# A nanobody at the strands and helices of a CinA domain

A tryptophan, its broad indole ring set on a strand near a pair of helical glutamates, marked this site on a bacterial CinA C-terminal domain-containing protein. The binder was a nanobody, numbered here sequentially along its chain. All structures and outcomes below were computer predictions, based on how a model judged the interface, and none was measured.

Target sequence: MVKSGTLDVPPELLDRYGAVSEEVVSAMAEGVQRQFAVAAALAITGIAGPGGGTPEKPVGTVWLAARFGAETRALKRMFPGDRGEIRARSAQAALDLLRRLLANVP

Starting nanobody: QVQLQESGGGLVQPGGSLRLSCAASGTLSSTGRVGWYRQAPGKERELVASIRNRNTFHYAESVEGRFTISRDNVKNTLYLQMNSLKPEDTAMYYCRDDESNSWGQGTQVTVSS

Folding the sequences together gives this model.
């Protein structure tokens, strides 16, 4: 699991959707922005392995969110490889998502 | 009951663009998920793009960077701007409002050289 900020994530979102979900990753990014009073934030949650996967959310399942101003974008990725590769790919994808959000491009 | 009507589909060459519209008879959900789905022949309907809580945007990996979802709350209309279209984007496109469990009738998009 990749985590970049879990402050102020409502417990009911975790219970209802699980930690690896659009709802939780979006709340994480919103929480980071609010907690640190910054204009831009990103968050990552996922299953880097070697364990923790399920058939519905196998190892390599990653949700990413980027927030700038009042807009949040969230993406899902399936990354191959071991734990280190999944974590590295997740970080790169999250930075690219934030770059695109800041540049106001798709 | 919210009724949804899609339009803007058509035949386009690879690399082309289309803009889909979804007119709603009532108010589209402001706090729930509203979005676009597509279904190619022989495949299951898949989520393409959505807006939740007016400010949280999600895109399927296959369309990320090429498609942009937006909504106009005055006109009660959901849009999908589709750029850099590929033959793989060929499908019937549907609008959905999760809160009302409403679907439109669909609009066909065909990308062929």
């Amino acid at each position: 699991m990749v985590k970049s900020g879990t402050l102020d994530v409502p417990p009911e979102l975790l219970d209802r959707y699980g930690a690896v979900s659009e709802e939780v990753v979006s709340a994480m990014a919103e929480g980071v922005q609010r907690q640190f009073a910054v204009a831009a934030a990103l968050a990552i949650t996922g299953i880097a392995g070697p364990g923790g996967g399920t058939p519905e959310k196998p190892v390599g399942t990653v949700w990413l969110a980027a927030r700038f101003g009042a807009e949040t974008r969230a993406l899902k990725r399936m990354f191959p490889g071991d734990r280190g590769e999944i974590r590295a790919r997740s970080a790169q994808a999250a930075l690219d998502l934030l770059r695109r959000l800041l540049a106001n491009v798709p | 009951q919210v009724q949804l009507q899609e339009s803007g589909g058509g035949l386009v060459q690879p690399g082309g663009s289309l803009r889909l519209s979804c007119a709603a008879s009532g108010t589209l959900s402001s706090t729930g998920r509203v979005g676009w789905y597509r279904q190619a022949p022989g495949k299951e309907r898949e989520l393409v793009a959505s807006i939740r809580n007016r400010n949280t945007f999600h895109y399927a990996e296959s369309v990320e960077g090429r498609f942009t979802i937006s909504r106009d709350n005055v006109k009660n209309t959901l849009y999908l701007q589709m750029n850099s279209l590929k033959p793989e984007d060929t499908a019937m496109y549907y609008c959905r409002d999760d809160e009302s469990n409403s679907w439109g009738q669909g609009t066909q998009v065909t990308v062929s050289s």

At the start, the binder's CDR2 ran along the target strand containing Thr72 and Ala74 and touched the target's Trp63. Binder Arg33 faced target Glu22 and Glu23, while framework residues Glu61 and Glu64 met a basic patch at target Arg77 and Arg100. Each candidate was made from, and compared with, the best design so far, called the reference.

## The acidic helix and the strand edge

The replacement R33Y, in CDR1, was predicted to be deleterious. Arginine had formed salt bridges with target Glu22 and Glu23, and with tyrosine the nanobody could not be placed reliably. A neutral ring presumably could not stand in for a positive charge beside two carboxylates.

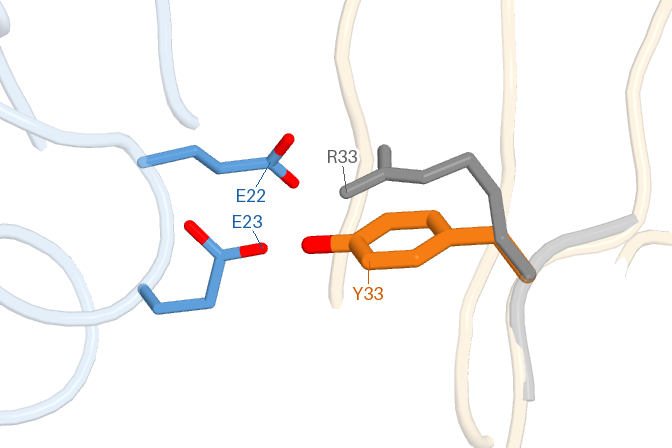
R33Y overlaid on the earlier pose by target Glu22 and Glu23, with the old side chain gray, the new one orange and target residues blue. The close-ups each come from a single predicted structure, whose polar contacts are dashed; the discussion ignores those that don't recur across predictions.

In CDR2, F57M was expected to hurt. Phe57 had rested against target Glu71 while its backbone hydrogen-bonded to those of Thr72 and Ala74. Methionine gave no dependable complex, suggesting that a flexible chain supported this pairing less well than a rigid ring.

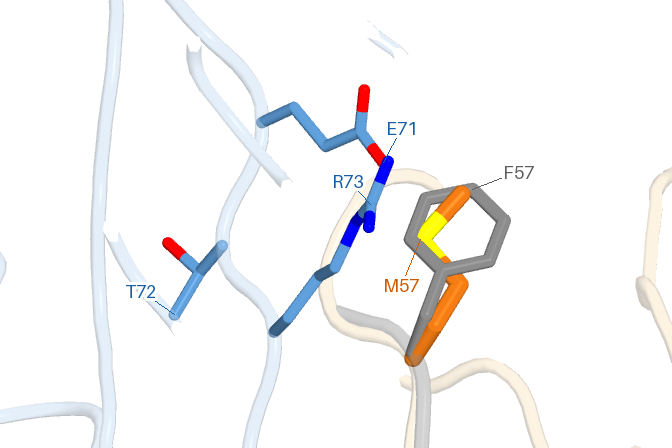
F57M beside target Glu71, Thr72 and Arg73.

One position along, H58F was predicted to be neutral and was not kept. Histidine had touched target Trp63 and hydrogen-bonded to the backbone of Ala74. Phenylalanine retained only the tryptophan contact, while binder Asn55 gained one with target Ala70. The histidine's hydrogen bond therefore looked dispensable.

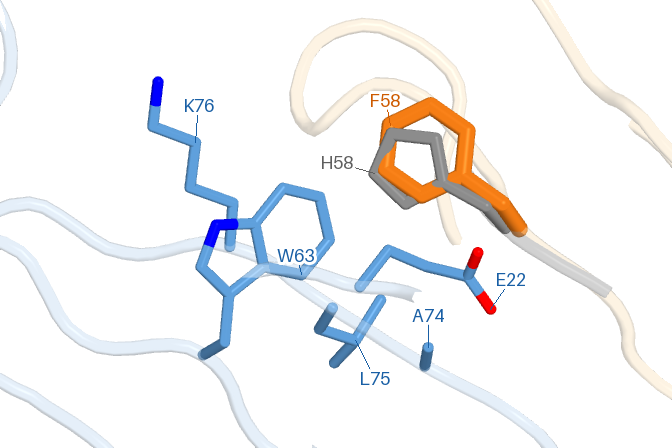
H58F among target Glu22, Trp63, Ala74, Leu75 and Lys76.

Reversing a CDR1 charge with R33D brought a predicted loss. Where arginine had paired with the two target glutamates, aspartate would probably repel them, and no convincing arrangement emerged.

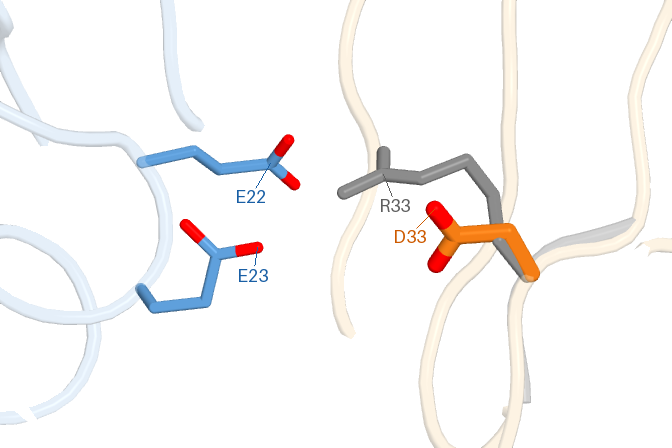
R33D superimposed on the earlier pose, with target Glu22 and Glu23.

R33P was predicted to be damaging. The salt bridges gave way to an uncertain docking. Proline offers the glutamates no charge, and it may also have strained the binder's backbone.

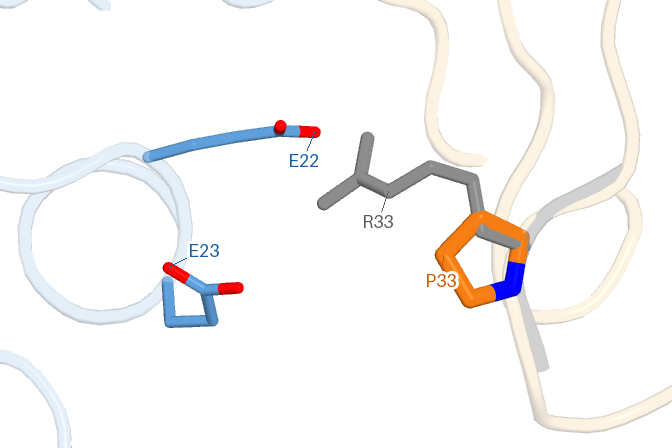
R33P laid onto the earlier pose near target Glu22 and Glu23.

For N55G, in CDR2, the prediction was a loss. Asn55 had made a backbone hydrogen bond with target Thr72. Glycine can make that bond too, so the lack of a trustworthy pose may have reflected a looser loop.

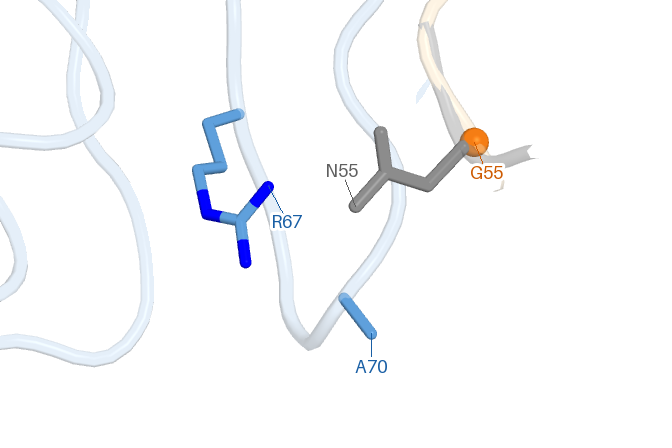
N55G near target Arg67 and Ala70.

The candidate carrying R33S was expected to hurt binding. Serine is polar but short and uncharged, and the model found no clear placement. Since bulky, acidic, rigid and small substitutes had fared alike, the missing positive charge was the simplest common explanation.

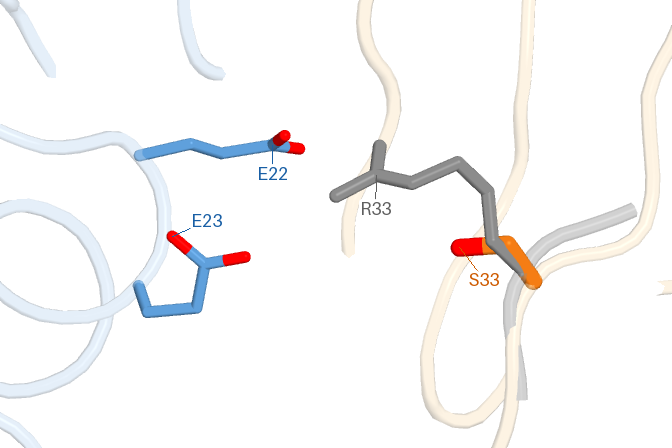
R33S facing target Glu22 and Glu23.

Together, F57V and H58Y were predicted to be deleterious. The original pair had touched target Glu71 and Trp63 and bonded to the strand's backbone, but the new pair left the complex unresolved. The tolerance of phenylalanine at 58 cast suspicion on valine, although tyrosine's hydroxyl could also have mattered.

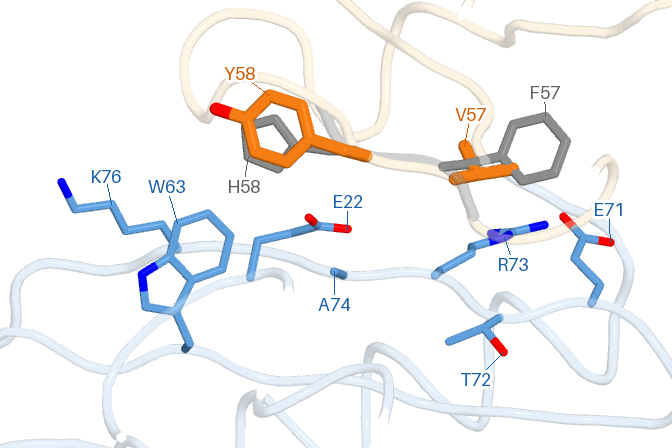
F57V and H58Y amid target Glu22, Trp63, Glu71, Thr72, Arg73, Ala74 and Lys76.

F57L on its own gave a predicted loss. Leucine preserved hydrophobicity, yet the nanobody no longer settled convincingly on the strand. The flat face of phenylalanine, lying against target Glu71, seemed to supply something that an aliphatic chain could not.

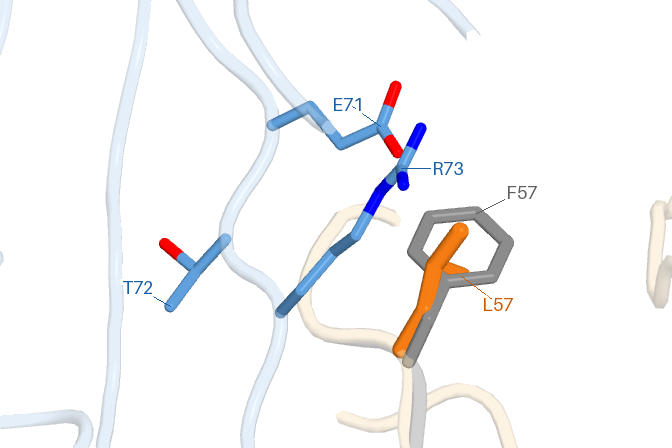
F57L next to target Glu71, Thr72 and Arg73.

## CDR2 between helix and strand

T56I was predicted to be strongly beneficial, and this candidate became the reference. Threonine had touched only target Thr72, whereas isoleucine also reached Ser26 on the helix. Both residues branch at the beta carbon, which suits an extended backbone, so isoleucine probably preserved the local shape while filling more space between helix and strand.

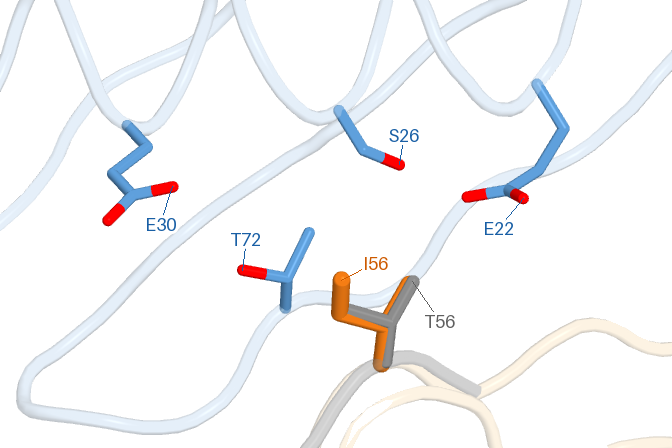
T56I among target Glu22, Ser26, Glu30 and Thr72.

Combining R52N and F57P in CDR2 produced a large predicted loss. Arg52 had formed a salt bridge with target Glu22 and leaned against Glu23, while Phe57 had paired with the strand. No credible pose remained. Asparagine removed a charge, and proline lacks the amide hydrogen used in strand pairing, so either could have been responsible.

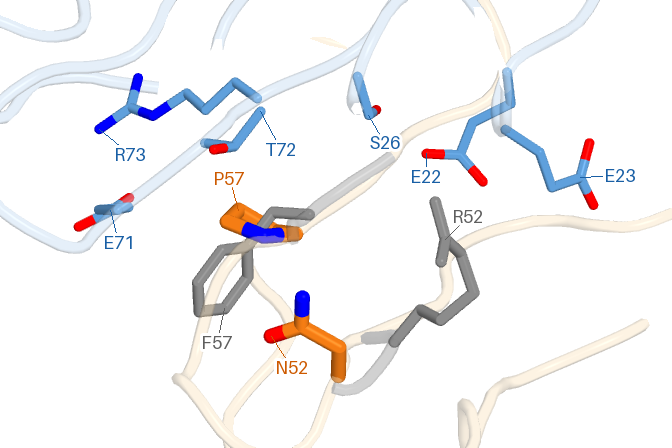
R52N and F57P overlaid on the earlier pose, with target Glu22, Glu23, Ser26, Glu71, Thr72 and Arg73.

I56L was expected to hurt badly. Isoleucine had spanned target Ser26 and Thr72, but its isomer could not be docked with any certainty. Leucine branches one carbon farther out, which suggested that shape mattered here beyond size or hydrophobicity.

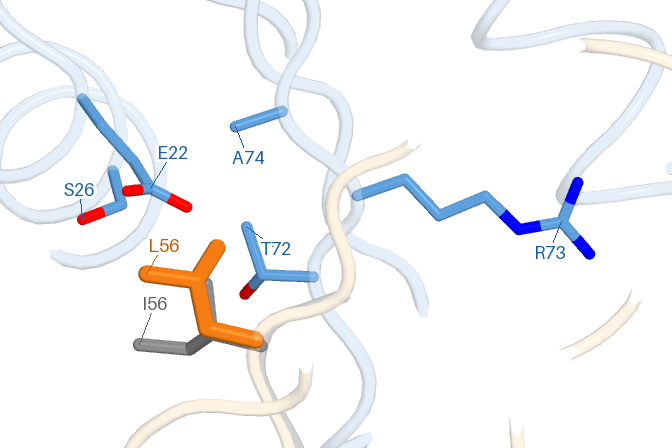
I56L beside target Glu22, Ser26, Thr72, Arg73 and Ala74.

Farther along CDR2, Y59S was predicted to be advantageous and joined T56I in the reference. Tyrosine had only grazed target Ala74 and Leu75, and serine did the same, so the contacts did not explain the gain.

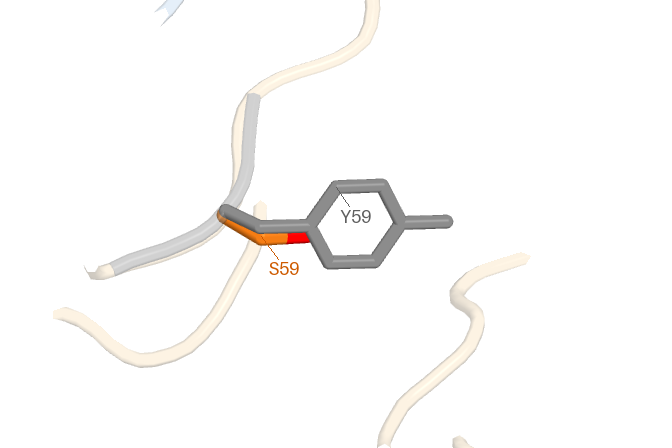
Y59S, with no target residue close enough to be drawn.

Restoring threonine with I56T was a predicted loss. Position 56 still touched target Thr72 but no longer reached Ser26, and a new contact between binder His58 and target Glu22 did not compensate. The reversal supported the idea that isoleucine helped by bridging helix and strand.

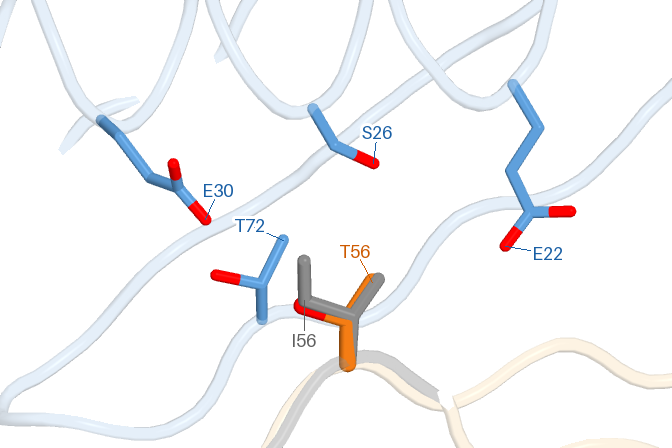
I56T among target Glu22, Ser26, Glu30 and Thr72.

## Around the tryptophan and along the strand

The pair R33K and H58I was expected to help, and both replacements entered the reference. Unlike arginine with its salt bridges, Lys33 made no persistent target contact. Ile58 gave up histidine's hydrogen bond to target Ala74, kept the contact with Trp63 and added one with Glu22. Binder Ser59 now hydrogen-bonded to Ala74, backbone to backbone. Binder Glu64 pressed against target Arg100, though it also came near the like-charged Asp96.

Neither replacement was tried alone, so neither could take the credit. The salt bridges at 33 were evidently dispensable in this setting, but lysine retained the positive charge, which may have attracted the acidic helix from a distance.

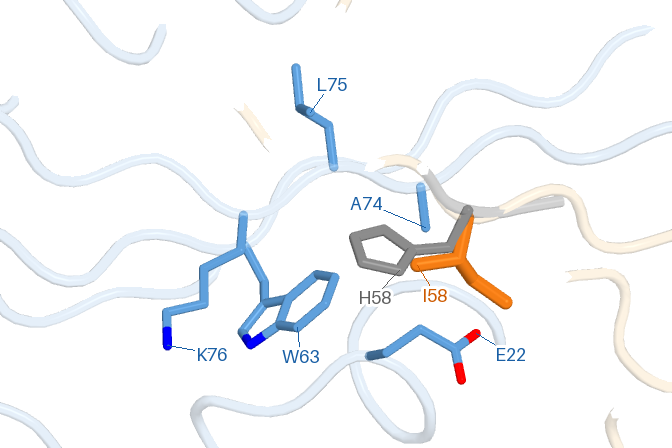
H58I among target Glu22, Trp63, Ala74, Leu75 and Lys76.

F57G was predicted to be severely damaging. Without the ring that had lain against target Glu71, the pairing with Thr72 and Ala74 was no longer reliably modelled. Glycine probably both removed useful surface and loosened the backbone.

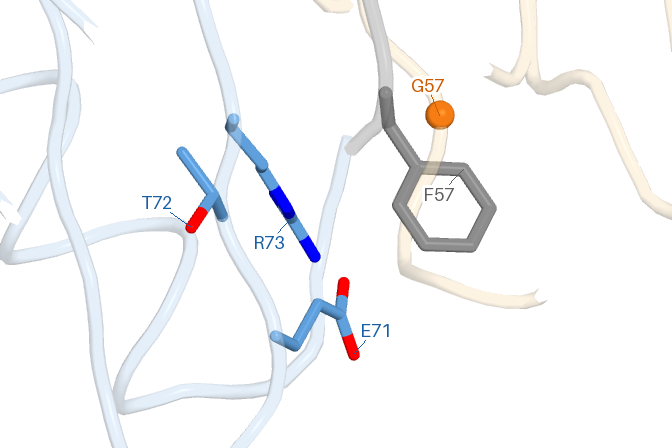
F57G set onto the earlier pose by target Glu71, Thr72 and Arg73.

A large predicted loss followed S59G. Serine had bonded to target Ala74 through its backbone, and glycine left the binding mode undefined. Because both tyrosine and serine had supported a pose, excess flexibility was a plausible cause.

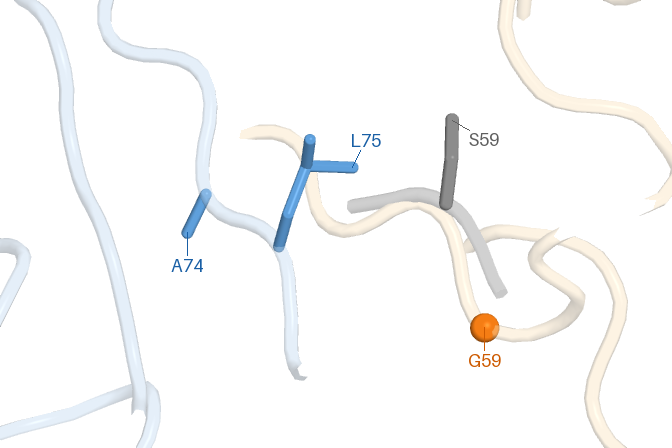
S59G near target Ala74 and Leu75.

## The assembled interface

The best design overall carried R33K, T56I, H58I and Y59S. It was predicted to bind far better than the starting nanobody, with moderate confidence in the modelled interface.

Final nanobody: QVQLQESGGGLVQPGGSLRLSCAASGTLSSTGKVGWYRQAPGKERELVASIRNRNIFISAESVEGRFTISRDNVKNTLYLQMNSLKPEDTAMYYCRDDESNSWGQGTQVTVSS

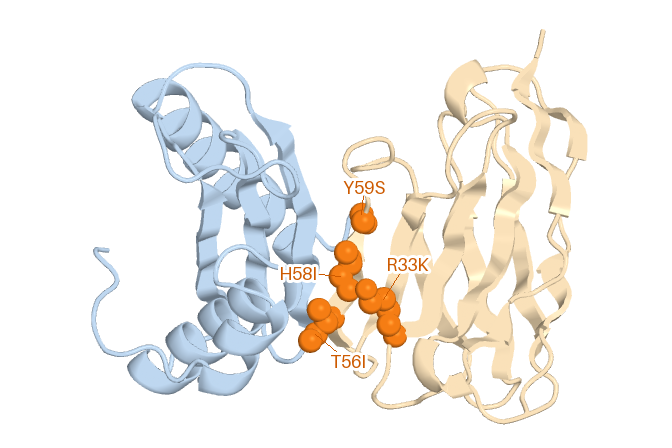
The final complex, with the target pale blue, the binder pale orange and side chains that differ from the start as orange spheres.

The predictions favored a CDR2 that paired with the target's strand, using the backbones of binder Asn55, Phe57 and Ser59 to meet target Thr72 and Ala74. Along that stretch, they preferred isoleucine at 56 to bridge target Ser26 and Thr72, phenylalanine at 57 against Glu71, and serine over tyrosine at 59. Position 58 accepted a hydrophobic side chain against Trp63, with isoleucine supported only in combination with Lys33.

Around this core, the favored design kept positive residues at binder positions 33 and 52 for the acidic helix, with Arg52 bound to target Glu22. Binder Glu61 and Glu64 complemented the basic patch at target Arg77 and Arg100, although neither was varied. The predictions argued against neutral or acidic residues at 33, leucine at 56, nonaromatic residues at 57, and glycine at 55, 57 or 59.